Designing a minibinder against bacterial glutathione peroxidase

The target was a bacterial glutathione peroxidase: MLIPLLLACLSPVLPGGTMSPPASAAANPAWYADLPALDGAPLASDAVAGKVVLIVNVASKCGFTPQYEGLEKLHQTYKDRGFTVLGAPSNQFGGQEPGAPAEIASFCKLNYGVTFPLLAKQEVKGPGKSKLYAWLEGSGVGGGSSVKWNFEKFLVARDGRVLARWRSFTGPDSKELVAAIERALAE

The starting minibinder was: QDWLDHIDDIREQEENGEFKKHYPDADKELKDSAKELLEARKKGASKKELKKLFEKFDKLLGEENKKRQ

Backbone model:
């Protein structure tokens, strides 16, 4: 078919000679490198590598904390299709995650049966924000604003493209959120 | 300070219809707590008063979210 020119031009010559990827926050397959898990060990790469990941900043003492139940349901529904939830505890909003790592882990397990991975407590906004949240914010998805409250959600593709963002009021049972997960998994 | 910004975000979502979209069957008590909180914020209530009203709203929001699970 007429692929020869377009395919033979897999690297169309741009003015200036040297090819660069378009400026986007699209692919980043190593975005999870060096992330610490809640227990202080490095996050196991197989917890997230090659998966569609829903990253959620979380807290134990928040009006949105019951969303943990729906997040665990998403995890269980989709984990065998290459999906995981990834929780990022933060005390930045209302002081609603004051506990030490063991208390956070115990709370999540005892109250909500959480089985998805949790990261170390971190800052998710401001000049001290973690490398992870600097990257999420820098993607520009959802307008590129700082995280504003607990239980904001970022969807990340298997290759590390940030695909979508939802605010705290969007629960894990949202049809829009579930549809985005399904689309990301189909890629 | 961040919970104060969250109150302003709640006001925006109430005004835009987004709160009702997410909580169409919210108990009257939750709705009344949101109204009381937002009015106090608009009137420049003290940080101490706003914190008490916010904690009441946040607790009621948690009860509502548990019902939806």
């Amino acid at each position: 078919m007429l692929i020869p020119l377009l395919l033979a031009c897999l690297s169309p010559v741009l003015p200036g000679g040297t090819m660069s990827p378009p400026a986007s926050a699209a692919a980043n397959p190593a975005w999870y490198a060096d992330l610490p898990a809640l227990d202080g060990a490095p996050l196991a790469s197989d917890a997230v590598a090659g998966k569609v990941v829903l990253i959620v900043n979380v807290a134990s003492k928040c009006g949105f904390t019951p969303q943990y139940e729906g997040l665990e349901k998403l995890h269980q529904t989709y984990k065998d299709r290459g999906f995981t939830v990834l929780g990022a505890p933060s005390n930045q909003f209302g002081g609603q995650e004051p506990g030490a790592p063991a208390e956070i882990a115990s709370f999540c397990k005892l109250n909500y049966g959480v089985t998805f991975p949790l990261l170390a407590k971190q800052e998710v906004k401001g000049p001290g924000k973690s490398k992870l949240y600097a990257w999420l914010e820098g993607s520009g998805v959802g307008g590129g604003s700082s995280v504003k409250w607990n239980f904001e959600k970022f969807l990340v593709a298997r290759d590390g493209r940030v695909l979508a963002r939802w605010r705290s009021f969007t629960g894990p049972d949202s049809k829009e959120l579930v549809a985005a997960i399904e689309r990301a998994l189909a890629e | 300070q961040d919970w104060l910004d969250h109150i302003d975000d709640i006001r925006e979502q109430e005004e835009n219809g987004e709160f009702k979209k997410h909580y169409p069957d919210a108990d009257k008590e939750l709705k009344d707590s949101a109204k009381e909180l937002l009015e106090a914020r608009k009137k420049g209530a003290s940080k101490k008063e706003l914190k008490k009203l916010f904690e009441k709203f946040d607790k009621l929001l948690g009860e509502e979210n548990k019902k939806r699970q």

All the structures and binding outcomes described here came from computation, and none was measured in an experiment.

1. The binder substitutions K21->D, D58->E and L61->Y were predicted to destabilize the complex severely. In the starting design, binder K21 formed a salt bridge with target E176, binder D58 hydrogen-bonded to the target's Q96 and G63 backbone, and binder L61 lay against target G63 and F64. The variant could not be placed reliably on the target, so charge repulsion at position 21 and crowding by the larger side chains were only possible explanations.

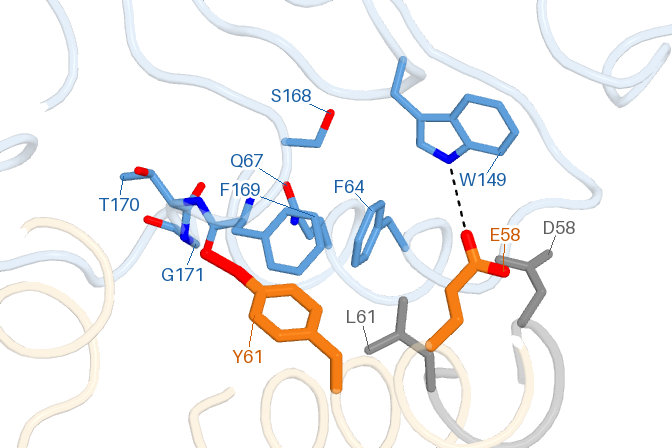
Binder D58->E and L61->Y, with old side chains in gray, new ones in orange, and target residues including F64, W149 and F169 in blue. In every panel, a dashed line is a polar contact in that particular model; the text goes by what most predictions agree on, which may be fewer bonds.

2. D9->A, F19->L, K21->R and N65->R were far inferior to the starting design by the score. The original residues had spanned much of the site, pairing with target R167 and E176, touching target F169 and P66, and hydrogen-bonding to the target G63 backbone. No dependable binding mode emerged to show which change mattered.

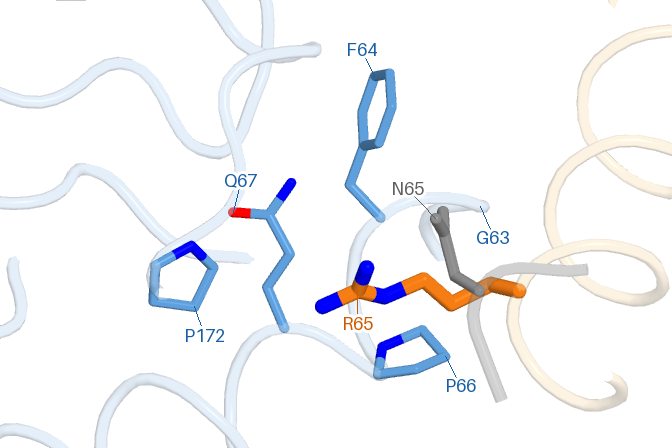
Binder N65->R, shown with target G63, F64, P66, Q67 and P172.

3. D2->F, I10->L, D58->E and N65->D were computed to be highly unfavorable. Binder D2 had rested on target F93 and binder I10 on target F169, while binder D58 and N65 both bonded to the target G63 backbone. Again the variant's placement was uncertain. Lengthening one of those polar side chains and removing the other's hydrogen-bond donor may have spoiled the fit to that backbone.

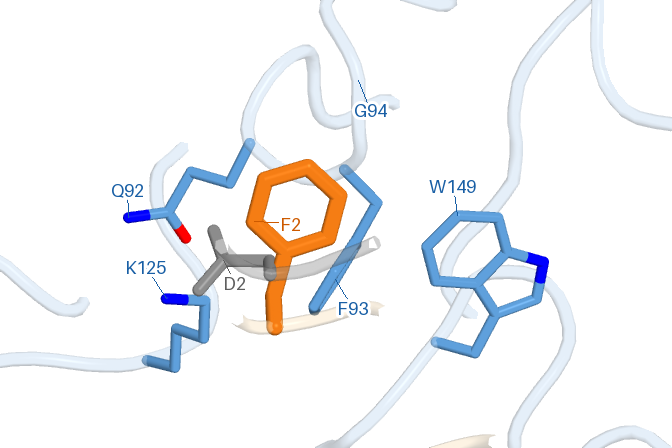
Binder D2->F, shown with target Q92, F93, G94, K125 and W149.

4. D2->E, D9->N, E12->S and K21->R were predicted to diminish binding greatly. Binder E2 still met target F93, but binder N9 held target R167 by a hydrogen bond instead of a salt bridge, and binder S12 lost a marginal contact with that arginine. Binder R21, though still positive, no longer paired with target E176, and the hydrogen bond from binder H6 to target W149 disappeared. Several polar losses probably added up.

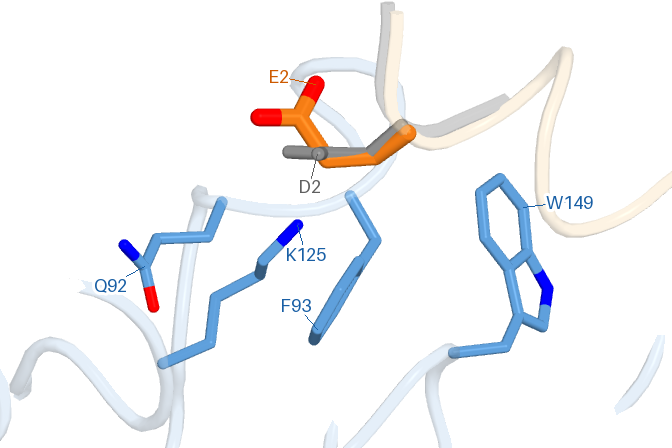
Binder D2->E, with target Q92, F93, K125 and W149.

5. D2->S, E12->N, F19->M and Q69->V were about level with the starting design by the score, and were not kept. Binder S2 stayed against target F93 and added hydrogen bonds to the backbone of target Q92 and G94, while binder M19 preserved the contact with target F169. Binder N12 lost a faint contact with target R167, and binder V69 gave up target P66 and the G70 backbone, only grazing target E69. Gains and losses may have cancelled.

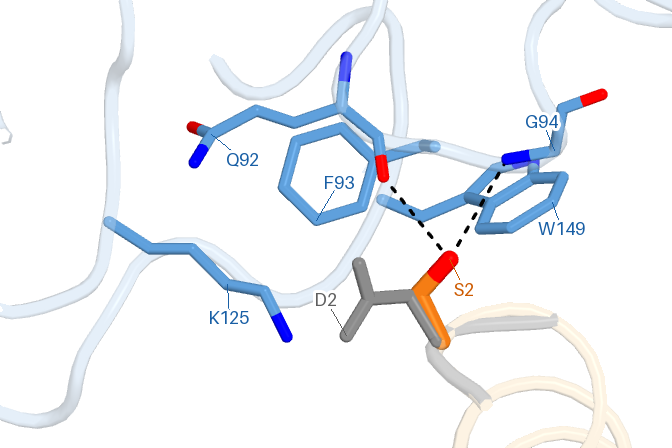
Binder D2->S, with target residues including Q92, F93 and G94.

6. H6->Y, E15->Q and L61->I were predicted to boost binding, and this design became the running best. Binder Y6 lay against target W149 without the histidine's hydrogen bond. Binder I61 kept target G63 and F64 and also reached target F169, while position 15 remained off the interface. Binder D9 gained contact with target K148, and binder H22 moved its hydrogen bond from the target F169 backbone to target T170. A better fit against the target's aromatic rings was a plausible cause, though no substitution was tested alone.

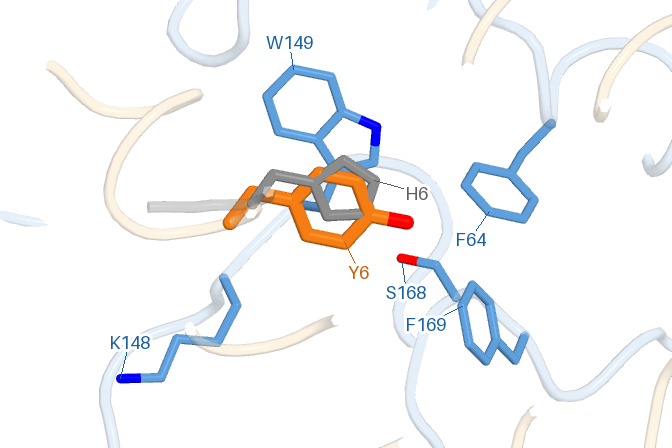
Binder H6->Y, with target F64, K148, W149, S168 and F169.

7. D9->K, E12->V and E18->D were computed to be strongly unfavorable relative to the new running best. Binder D9 had formed a salt bridge with target R167, whereas lysine put a positive charge beside it, making repulsion the likeliest explanation. Binder V12 lost only a glancing contact with that arginine, and binder D18 brushed target F169 much as the glutamate had.

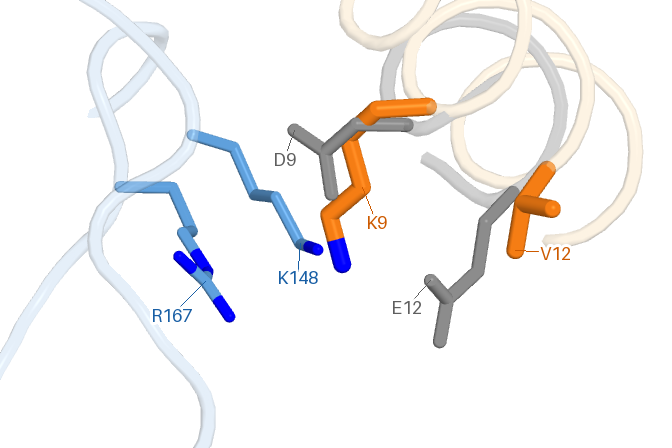
Binder D9->K and E12->V, with target K148 and R167.

8. E12->Q, Q13->H and N65->Q were much inferior by the score. Position 12 stayed marginal, and binder H13 added target R167 to its contact with target F169. Binder Q65 kept target P66 and gained target F64, but hydrogen-bonded to target Q67 instead of the G63 backbone, which gained a bond to the backbone of binder G62. The new contacts may have been poor replacements for the shorter asparagine's bond.

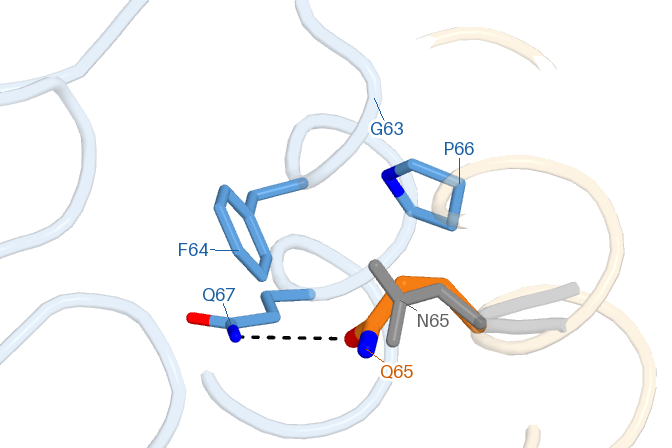
Binder N65->Q, with target G63, F64, P66 and Q67.

9. W3->A, Y6->W, N65->W and K66->T were predicted to destabilize the complex greatly. Both new tryptophans spread widely, binder W6 over target F64, W149, S168 and F169, and binder W65 from target F64 across to D173. However, binder A3 nearly lost target W149, binder T66 nearly lost target P66, and position 65 no longer bonded to the target G63 backbone. Extra aromatic surface apparently could not make up for those contacts.

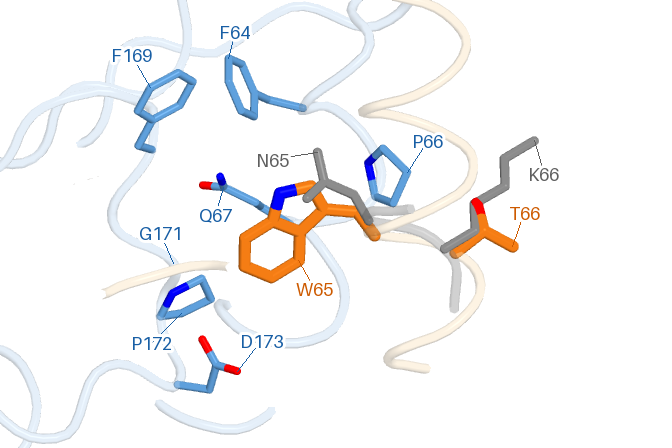
Binder N65->W and K66->T, with target residues including F64, P66, Q67 and D173.

10. Q13->H and R68->N were predicted to diminish binding sharply. Binder H13 again lay against target R167 and F169, where glutamine had met only the latter, and binder N68 lost the arginine's salt bridge to target D173. Histidine had now appeared in two large setbacks, which suggested that its rigid ring suited the site poorly, although removing the positive charge at position 68 could equally have been responsible.

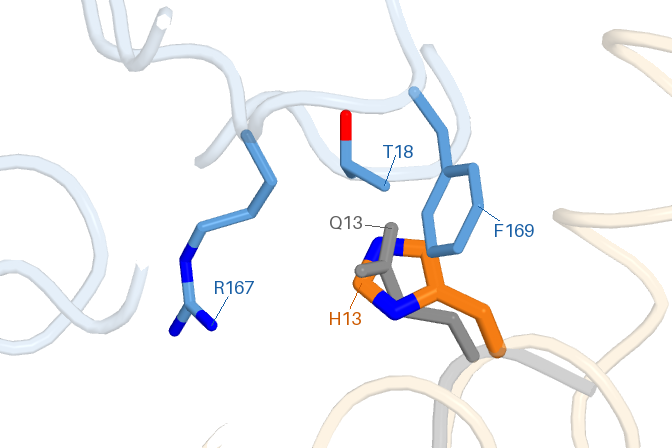
Binder Q13->H, with target T18, R167 and F169.

11. D5->I, D9->G, Q13->E and E18->R were computed to be very unfavorable. Binder I5 and G9 lost the salt bridges to target K125 and R167, respectively, although binder D2 took over the former. Binder E13 still met target F169, but binder I10 and R18 no longer did, and binder H22 lost its bond to target T170. Glycine tends to weaken helices and may have loosened the binder's first one.

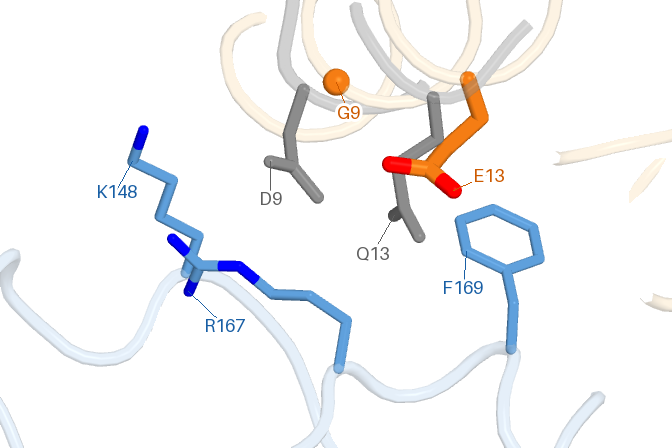
Binder Q13->E and D9->G, with target K148, R167 and F169.

12. K21->P, D58->E, N65->D and R68->Y were far inferior by the score. The replaced residues had supplied salt bridges to target E176 and D173 and hydrogen bonds to target G63 and Q96. As in both earlier trials containing D58->E, no trustworthy arrangement of the complex was found. That cast suspicion on the longer acid, but a proline in the binder's second helix could also have been disruptive.

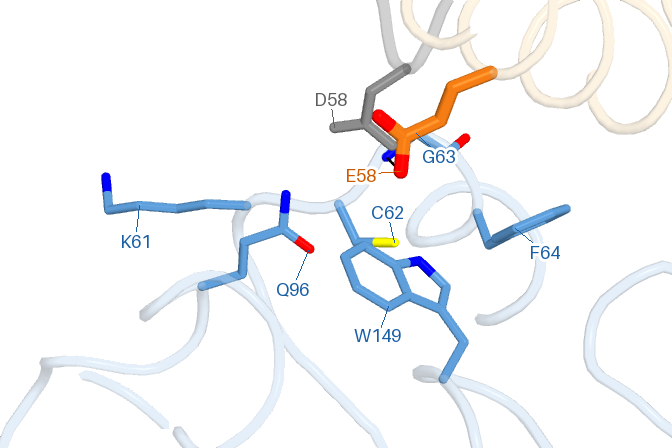
Binder D58->E, with target residues including C62, G63, F64 and Q96.

13. D5->E, I61->V, N65->K and R68->K were predicted to destabilize the complex by a wide margin. Binder E5 preserved the salt bridge to target K125. The smaller binder V61 kept target F64 but lost G63 and F169, binder K65 kept target P66 but lost the G63 hydrogen bond, and binder K68 let go of target D173. The fourth helix seemed less well seated, despite a new backbone bond between binder G62 and target G63.

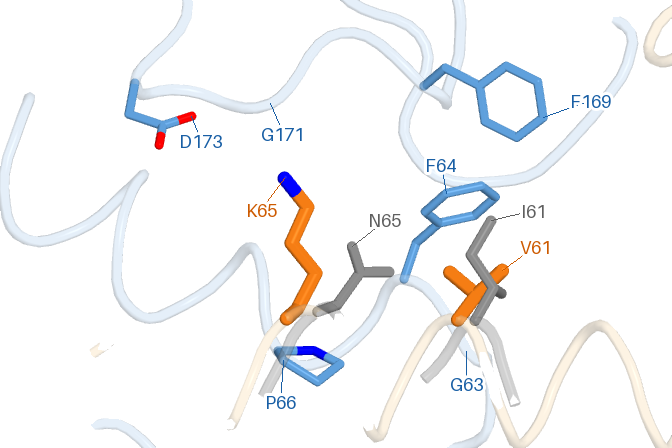
Binder I61->V and N65->K, with target residues including G63, F64, P66 and F169.

14. D27->A, K28->Q, E55->D and R68->K were superior by the score, and all were carried into the running best. Binder positions 27, 28 and 55 had no lasting contact with the target before or after, and binder K68 only skimmed target D173, where arginine had formed a salt bridge. The contacts did not explain the gain.

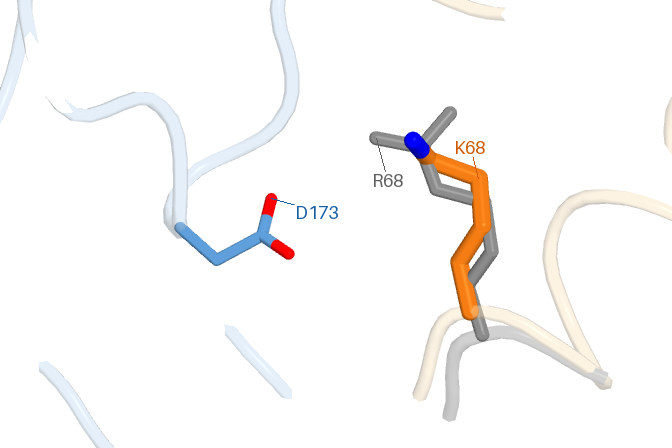
Binder R68->K, with target D173.

15. D9->T and A34->I were predicted to stabilize the complex, and both joined the running best. Binder T9 gave up the salt bridge and only grazed target K148 and R167, while position 34 stayed away from the target. Binder Y6 now reached target K148, binder Q13 reached target R167, and binder K68 paired with target D173, although binder I61 lost target F169. The salt bridge at position 9 was thus dispensable here. The gain may have come from these adjustments or from an effect of I34 within the binder.

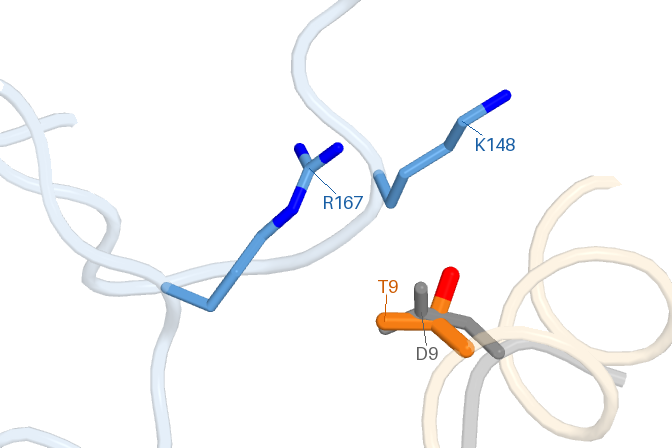
Binder D9->T, with target K148 and R167.

16. Q13->I and Q69->L were computed to be unfavorable. Binder I13 kept target R167 and F169, and binder L69 kept target P66 and E69, but the hydrogen bond to the target G70 backbone was lost, as expected for a nonpolar side chain. Binder Y6 also parted from target F64. These losses apparently outweighed a new salt bridge between binder E12 and target R167.

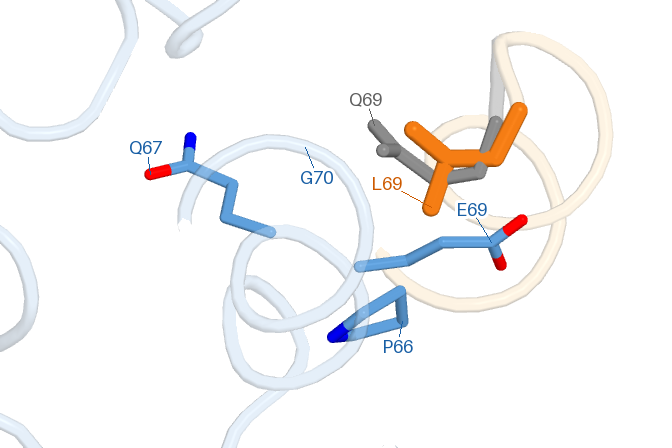
Binder Q69->L, with target P66, Q67, E69 and G70.

17. D2->N, Y23->R and F57->Y were predicted to diminish binding severely. Binder N2 stayed on target F93 and added hydrogen bonds to the target's K125 and Q92 backbone. Binder R23 and Y57 both kept target F169, with the arginine also bonding to its backbone. The cost may have arisen elsewhere, since binder Y6 lost target F64 and K148, and binder N65 lost its bond to the target G63 backbone.

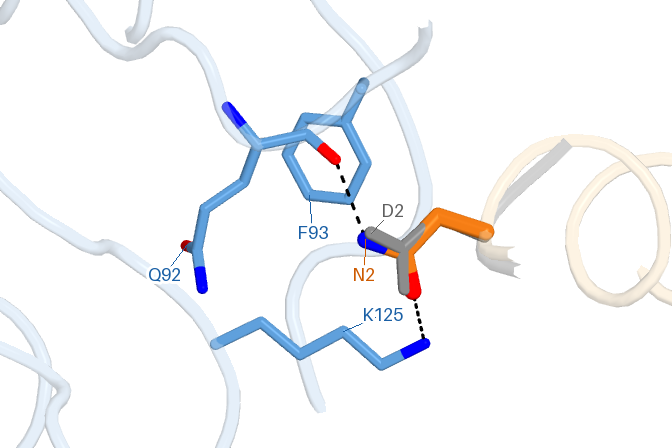
Binder D2->N, with target Q92, F93 and K125.

18. D5->S and F19->Y were inferior to the running best by the score. Binder position 5 had no persistent target contact in either design. Binder Y19 lost the phenylalanine's contact with target F169, and binder I10 also left that ring as binder E18 moved onto it. Binder Y6 lost target F64 and K148 as well. The added hydroxyl probably disturbed a cluster better suited to a nonpolar side chain at position 19.

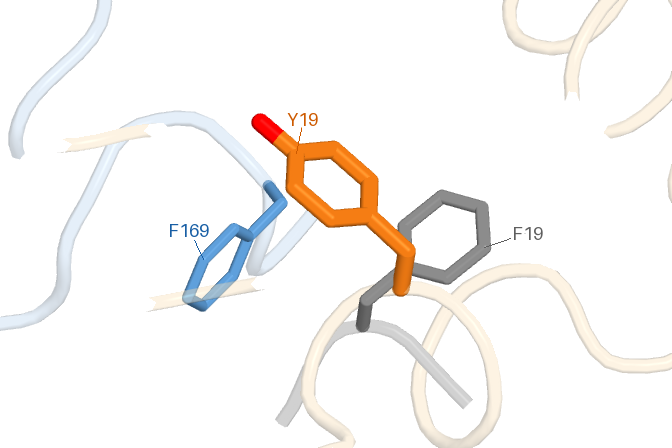
Binder F19->Y, with target F169.

The best design overall came from trial 15 and was far superior to the start by the score. It carried H6->Y, D9->T, E15->Q, D27->A, K28->Q, A34->I, E55->D, L61->I and R68->K, and its interface was predicted with confidence.

Its sequence was: QDWLDYIDTIREQEQNGEFKKHYPDAAQELKDSIKELLEARKKGASKKELKKLFDKFDKLIGEENKKKQ

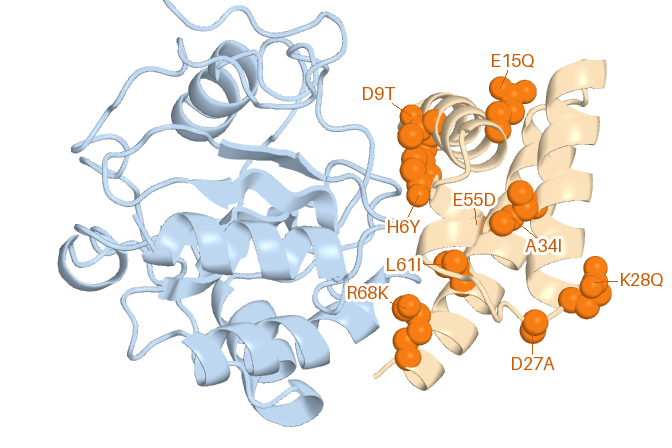
The whole final complex, with the target in pale blue, the binder in pale orange, and side chains that differ from the start as orange spheres.

The predictions favored a binder that covered the target's aromatic residues. Binder W3, Y6 and F54 brought rings against target W149, binder I10, Q13, F19, H22, Y23 and F57 surrounded target F169, and binder Y6 and the aliphatic I61 covered target F64. Position 19 appeared to prefer a nonpolar side chain, with phenylalanine retained and methionine tolerated in one combination.

Around that core, they favored short polar side chains, binder D58 and N65, bonding to the target G63 backbone, and an amide, binder Q69, reaching the target G70 backbone. Lysines at binder positions 21 and 68 complemented target E176 and D173, while a neutral threonine sufficed at position 9.

The predictions disfavored designs with a positive charge at binder position 9 beside target R167, glutamate at 58, histidine at 13, tyrosine at 19, smaller side chains at 3 or 61, or any tested replacement of binder K21 or N65. Because every trial combined substitutions, each of these preferences remained an inference. Added bulk or extra hydrogen bonds brought no predicted benefit when the existing contacts with target W149, F169 or the G63 backbone were lost in exchange.